Substitutions in a minibinder against an AsnC/Lrp ligand-binding domain

The binder covers a largely hydrophobic sheet face, an exposed strand edge and neighbouring loops and helices. This surface belongs to the target, a transcription regulator AsnC/Lrp ligand binding domain-containing protein.

Target sequence: MQNAVILINTEKGQVKPVAERLADVEGISEVFSTCGRYDLVAIARTRDFESLAELVTGRLNDVEGIADTETLNAMQVHSRHDLETMFSLGW

Starting binder, 93 residues: GSADRADALIKAIIAIALFMAVGDDPSEYYDEIADILRDGFAEFIYYLDGEDSEDYLKIIDSGDYDEIRAAMREILSALQKDGLVTIYRKKSS

The two are predicted to dock like this:
């Protein structure tokens, strides 16, 4: 099982349409819309790493209105330093 | 300012999402994820008037994954009720 958090910025005015489409994408379990430096936070749950890669590079590419994405793979973290590095760029 | 509050909010949401994404086996990475979760809430809780904020931090420190998961759902529900987050799920009902 591969689990990730996908951070998403949308084109202007597209937050709600993108969030609704993302929530229906196979492999996406929940999508959060909030304020801050990212428009959306999505939880992805896939069978394996190859399915996660296909989701990120394939299925998300079919969602119109996405400007940028960044994927945080929680299951690939091997140390506290890796986690701190991921978040210190944004904290 | 409002930018600092927005940064604290998104950090809290990311920390919650990471904890929920770890799911069934938070194993040897739990301590690192719990630290991130605690740090995200410490910044966010400072901007919220929450009488129960210390209780959430104690639950995070407990290592009881079911209690932590329940507490995270309560926080998300409170944030949604206050209009600070919107939660989208699949429309298959």
């Amino acid at each position: 099982m591969q689990n990730a958090v996908i951070l998403i910025n949308t084109e202007k005015g597209q937050v709600k349409p993108v969030a609704e489409r993302l929530a229906d994408v196979e492999g996406i379990s929940e999508v959060f819309s909030t304020c801050g430096r990212y428009d959306l936070v999505a939880i992805a749950r896939t069978r394996d790493f190859e399915s996660l890669a296909e989701l990120v590079t394939g299925r998300l590419n079919d969602v119109e209105g996405i400007a940028d994405t960044e994927t945080l793979n929680a299951m690939q973290v091997h140390s506290r330093h890796d986690l701190e590095t991921m978040f210190s760029l944004g904290w | 300012g409002s930018a600092d509050r927005a940064d604290a909010l998104i950090k809290a949401i990311i920390a919650i999402a990471l904890f929920m994404a770890v799911g069934d086996d938070p194993s040897e990475y739990y301590d690192e994820i719990a630290d991130i979760l605690r740090d995200g809430f410490a910044e966010f809780i400072y901007y919220l008037d929450g009488e129960d904020s210390e209780d959430y931090l104690k639950i995070i420190d407990s290592g009881d994954y079911d209690e932590i998961r329940a507490a995270m759902r309560e926080i998300l529900s409170a944030l949604q009720k206050d209009g600070l987050v919107t939660i989208y799920r699949k429309k298959s009902s």

All structures and outcomes here are computed, not measured. Each candidate is compared with the parent sequence, the best design so far, and substitutions always name binder residues.

1. Problem: Summarise the predicted binding consequence of I13M with A21Y. Solution: Reduced binding. In the binder's first helix, position 13 keeps target F32 but loses V41. Y21 trades a backbone hydrogen bond to target N3 for contact with I43. Binder A17 and M20 both lose I43, suggesting that the ring crowds them out.

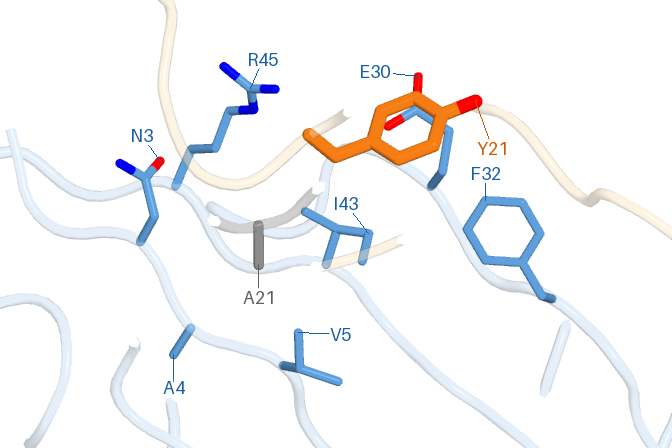
A21Y near target N3, I43 and R45, with the old side chain gray, the new one orange and target residues blue. Each close-up shows one of several predicted models, with close polar atoms joined by dashes; the text goes by what most predictions agree on, which may be fewer bonds.

2. Problem: I13L with I36R leaves predicted binding about equal. True or false? Solution: False; it is far worse. L13 keeps target F32 and V41 and adds T34. In the second helix, R36 keeps target F87 but loses L83, perhaps because a charge suits that hydrophobic pair poorly.

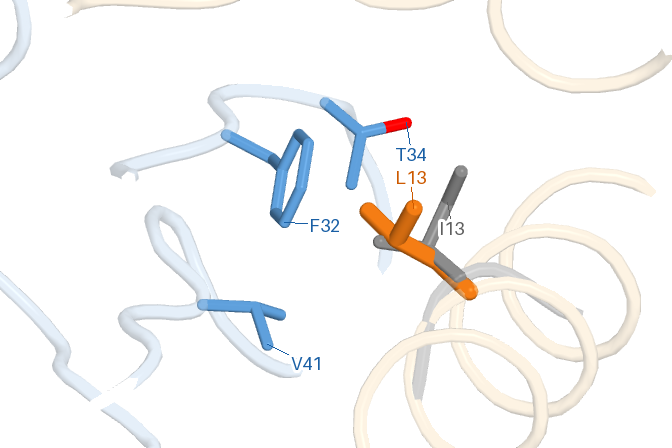
I13L near target F32, T34 and V41.

3. Problem: Does L18F with A21L hurt predicted binding? Solution: Yes. F18 shifts from target V5 to A74. L21 rests against target N3, A4, I43 and R45 but loses the hydrogen bond to N3. Binder A6 and I10 lose target C35 and G36, so the added bulk may unseat the helix.

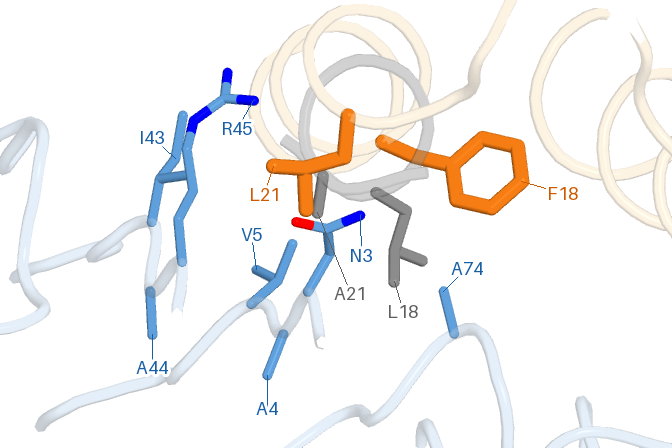
A21L and L18F near target N3, V5, I43 and A74.

4. Problem: What is the predicted effect of L18E with L76H? Solution: Greatly reduced binding, with no reliable placement of the binder. L18 normally meets target V5, and L76, in the fourth helix, meets target F32. Polar replacements plausibly suit these hydrophobic partners badly.

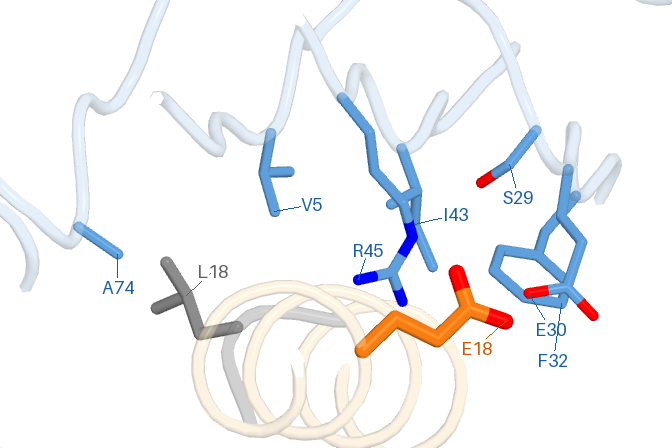
L18E laid onto the parent's pose, near target V5, I43 and A74.

5. Problem: The D25E, L84V, R89P candidate is predicted to match the parent sequence. True or false? Solution: False; it binds worse in the model. Among these loop positions, E25 only grazes target M75, V84 loses a backbone hydrogen bond to target T34, and P89 gives up the salt bridge to target E30. Either lost bond could contribute.

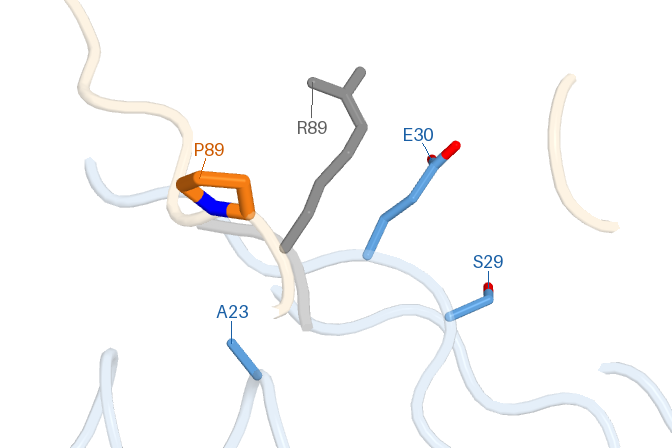
R89P near target A23, S29 and E30.

6. Problem: Does combining I10L, A17M and K90F harm predicted binding? Solution: Yes, severely, and the binder's position becomes uncertain. Originally I10 lies against target G36 and Y38, A17 against V5 and I43, and K90 hydrogen-bonds to the target's D24 backbone. Phenylalanine cannot supply that bond, and methionine may overfill alanine's space.

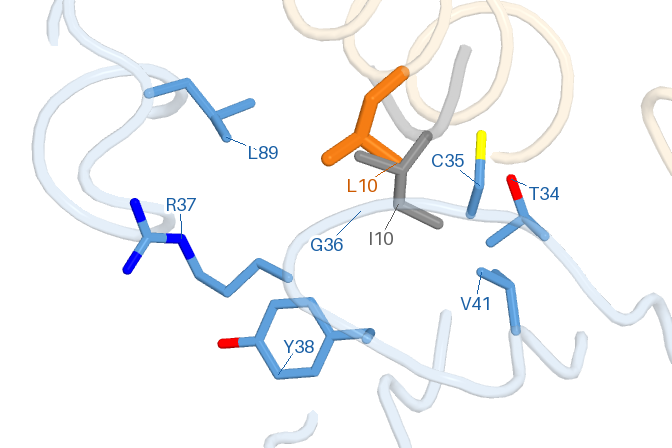
I10L near target G36, R37 and Y38.

7. Problem: Summarise the expected effect of L76A with Y88A. Solution: Much weaker binding, without a dependable docked structure. L76 covers target F32, while Y88, on the binder's strand, lies against target K16, A19, E20 and V31. Two alanines probably leave too much of this surface uncovered.

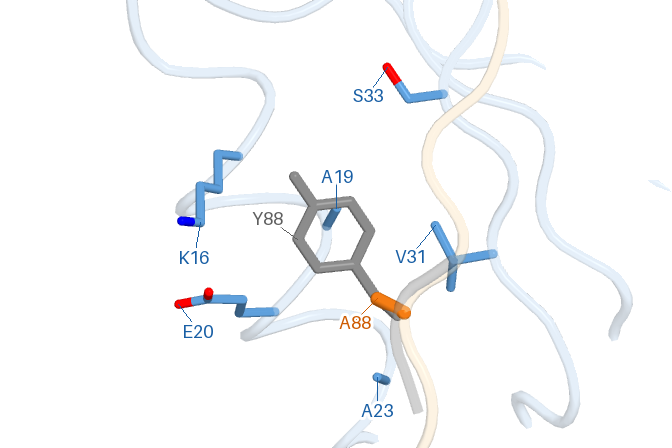
Y88A near target K16, A19, E20 and V31.

8. Problem: Y29W with V85K preserves predicted binding. True or false? Solution: False; it falls sharply, and no trustworthy pose emerges. Y29, in the second helix, contacts target V77 and hydrogen-bonds to H78, while loop residue V85 touches target F32. Losing the hydroxyl or placing a charge beside F32 could be responsible.

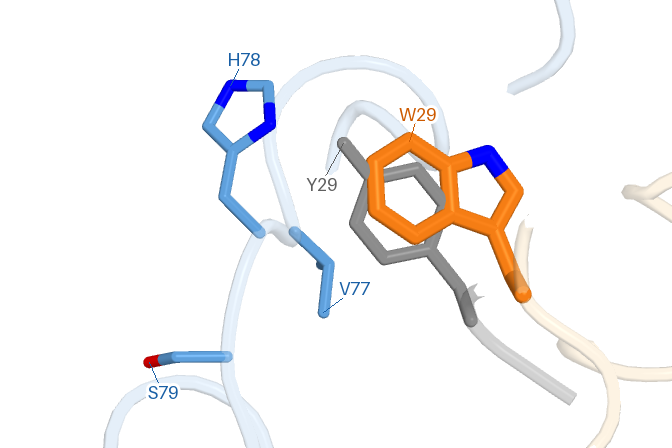
Y29W near target V77, H78 and S79.

9. Problem: Does the combination M20I, L76F and Y88F hurt predicted binding? Solution: Yes, greatly. All three keep their target partners, so their own contacts do not explain it. Elsewhere, binder I10 loses target G36, I13 loses F32, and L84 loses its bond to T34, hinting at a shifted fit.

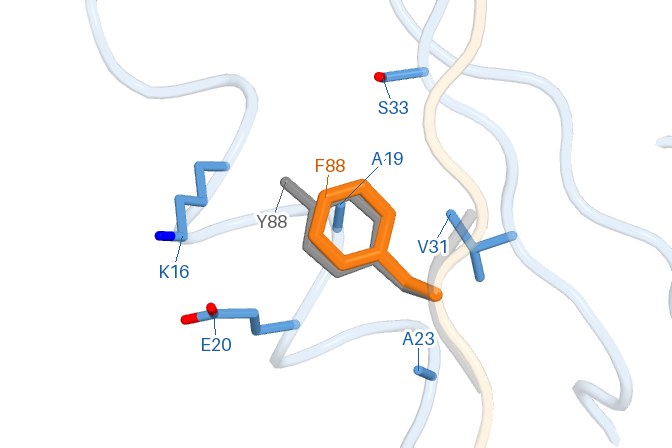
Y88F near target K16, A19, E20 and V31.

10. Problem: What do M20K and I33A together do to predicted binding? Solution: It is essentially unaltered, and the parent sequence stays. K20 keeps target I43 and the backbone bond to R45, adding contact with F32 and a salt bridge to E30. A33 loses a marginal touch on target L83. The bridge brings no net gain here, possibly offset by the alanine.

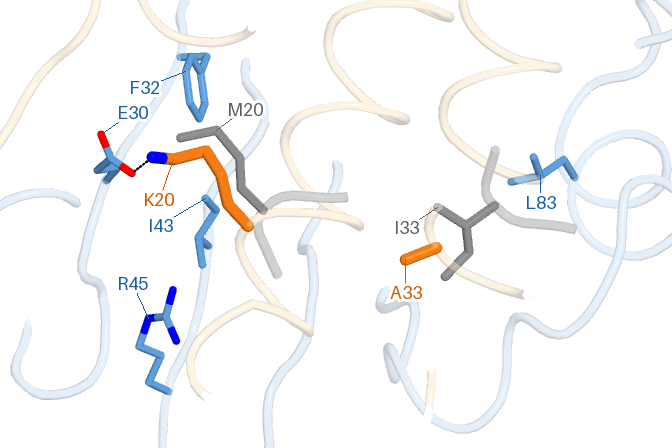
M20K and I33A near target E30, F32, I43, R45 and L83.

11. Problem: A21Y with Y88M is expected to bind about as well as the parent sequence. True or false? Solution: False; it is predicted to be far worse and cannot be placed reliably. Tyrosine again fills the small position beside target N3, and methionine removes the ring lying against target A19 and E20. Both may disturb the fit.

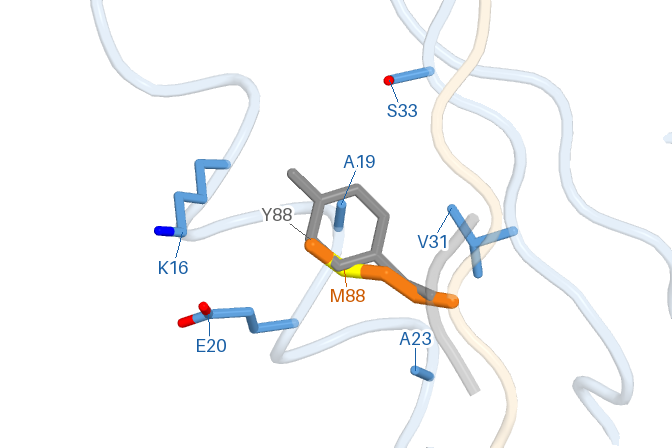
Y88M near target K16, A19, E20 and V31.

12. Problem: Does combining D7P, I14A and K90R weaken predicted binding? Solution: Yes, drastically, leaving no credible pose. D7 only brushes target R37, but proline could distort the first helix. Alanine shortens a side chain that reached target L7 and F87, while arginine retains the charge that sat beside target D24.

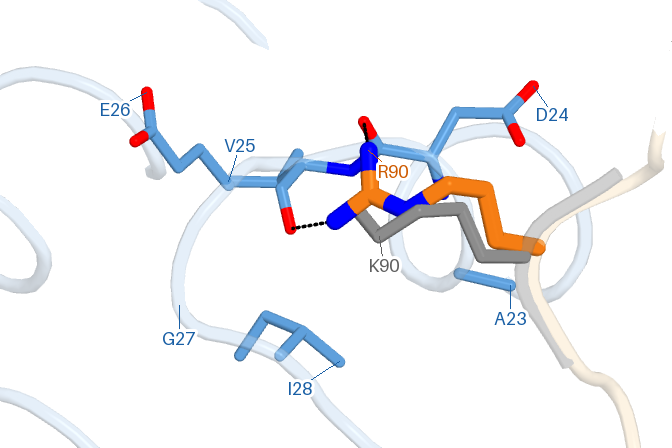
K90R near target A23, D24 and E26.

13. Problem: Summarise the modelled consequence of A17L with E32D. Solution: Greatly reduced binding. L17 leaves target V5 and takes up F32 and V41, which binder I13 loses, suggesting crowding. In the second helix, D32 gives up target S79, R80 and L83 and merely skims H78.

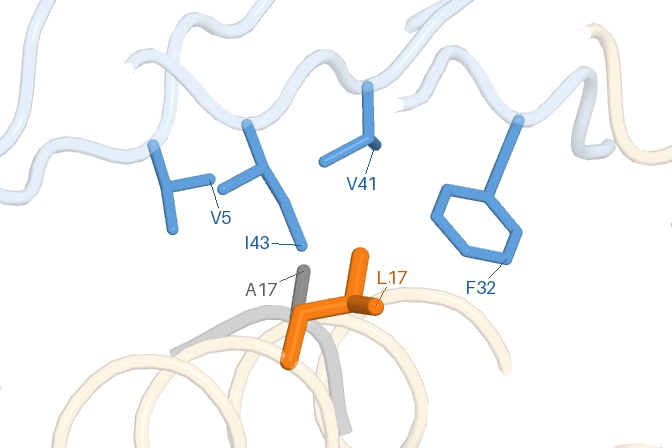
A17L near target V5, F32, V41 and I43.

14. Problem: A6R with A21R leaves predicted binding unchanged. True or false? Solution: False; it is worse. R6 adds target G36 to its contact with C35. R21 exchanges the bond to target N3 for a salt bridge to E30 and a backbone bond to R45. Binder M20 loses target I43 and R45, so a larger residue at 21 again seems to displace its neighbours.

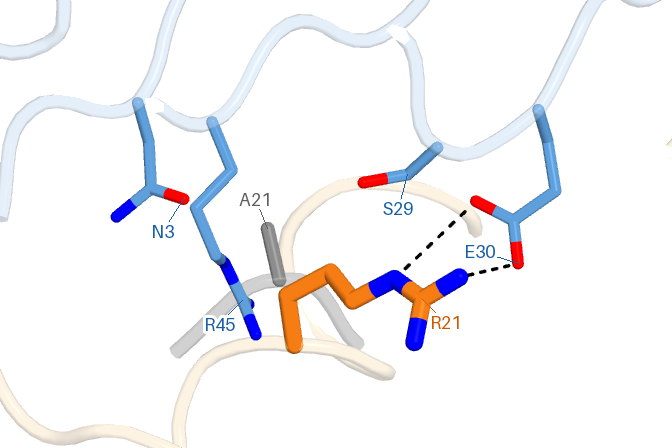
A21R near target N3, E30 and R45, with the old binder laid onto the new pose.

15. Problem: Do K11S, V22Q and Y88K together hurt predicted binding? Solution: Yes. Position 11 moves from target W91 to F87, and Q22, like valine, hardly reaches target N3 and A74. K88 keeps the backbone pairing with target V31 but loses all of tyrosine's packing, a plausible cost.

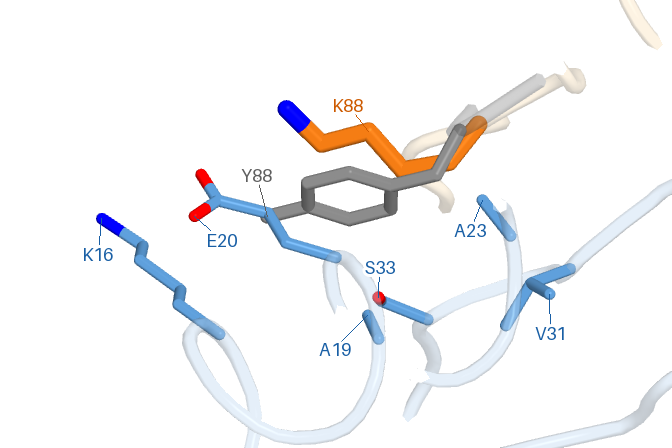
Y88K near target K16, A19, E20 and V31.

16. Problem: What is the predicted effect of I10Q, E32N and S92G? Solution: Enhanced binding, so this candidate becomes the parent sequence. Q10 keeps target G36 and Y38 and adds hydrogen bonds to the backbone of C35, R37 and Y38. N32 moves from target S79, R80 and L83 to H78, and position 92 still makes no lasting contact. An amide satisfying the loop's backbone is a likely explanation, though it is not tested alone.

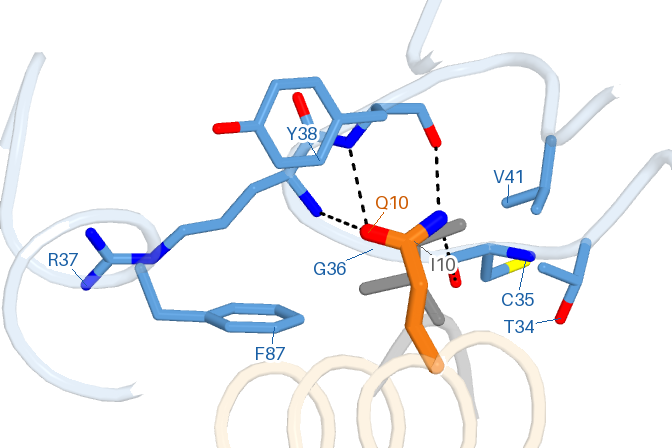
I10Q near target C35, G36, R37 and Y38.

17. Problem: M20R with V22F is predicted to match the new parent sequence. True or false? Solution: False; it binds better in the model, and both substitutions are kept. R20 retains target I43 and R45 and adds a salt bridge to E30. Where valine only grazed target A74, F22 nestles against N3, N73, A74 and V77. Lysine formed the same bridge without net gain, so the ring may matter more, but neither substitution is isolated.

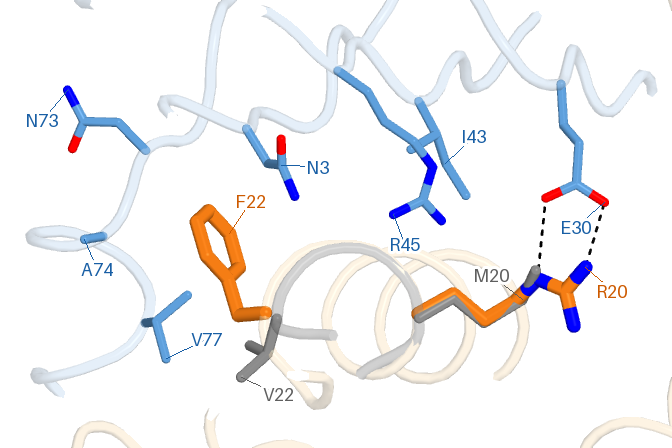
M20R and V22F near target E30, I43, N73, A74 and V77.

The best design overall carries I10Q, M20R, V22F, E32N and S92G. It is predicted to bind far better than the starting binder, with a confidently modelled interface.

Final sequence: GSADRADALQKAIIAIALFRAFGDDPSEYYDNIADILRDGFAEFIYYLDGEDSEDYLKIIDSGDYDEIRAAMREILSALQKDGLVTIYRKKGS

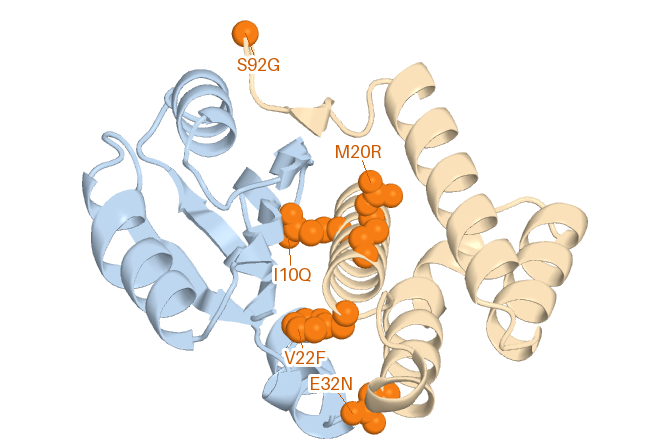
The final complex, with the target pale blue, the binder pale orange and side chains that differ from the start as orange spheres.

Every candidate combines substitutions, so preferences at single positions are inferences. The predictions favor hydrophobic cover for the target's sheet: binder I13, L76, V85 and I87 on F32, I14 on L7 and V41, and L18 on V5. They also favor binder I36 against target L83, and binder T86 and Y88 pairing with the backbone of target S33 and V31, with tyrosine retained at 88.

Around this core, the favored binder has an amide at 10 for the target's C35–Y38 loop, arginines at 20 and 89 for target E30, and an aromatic ring at 22 for target A74 and V77. The predictions argue against enlarging binder A17 or A21, shrinking its hydrophobic anchors, or putting charges against the target's hydrophobic patches.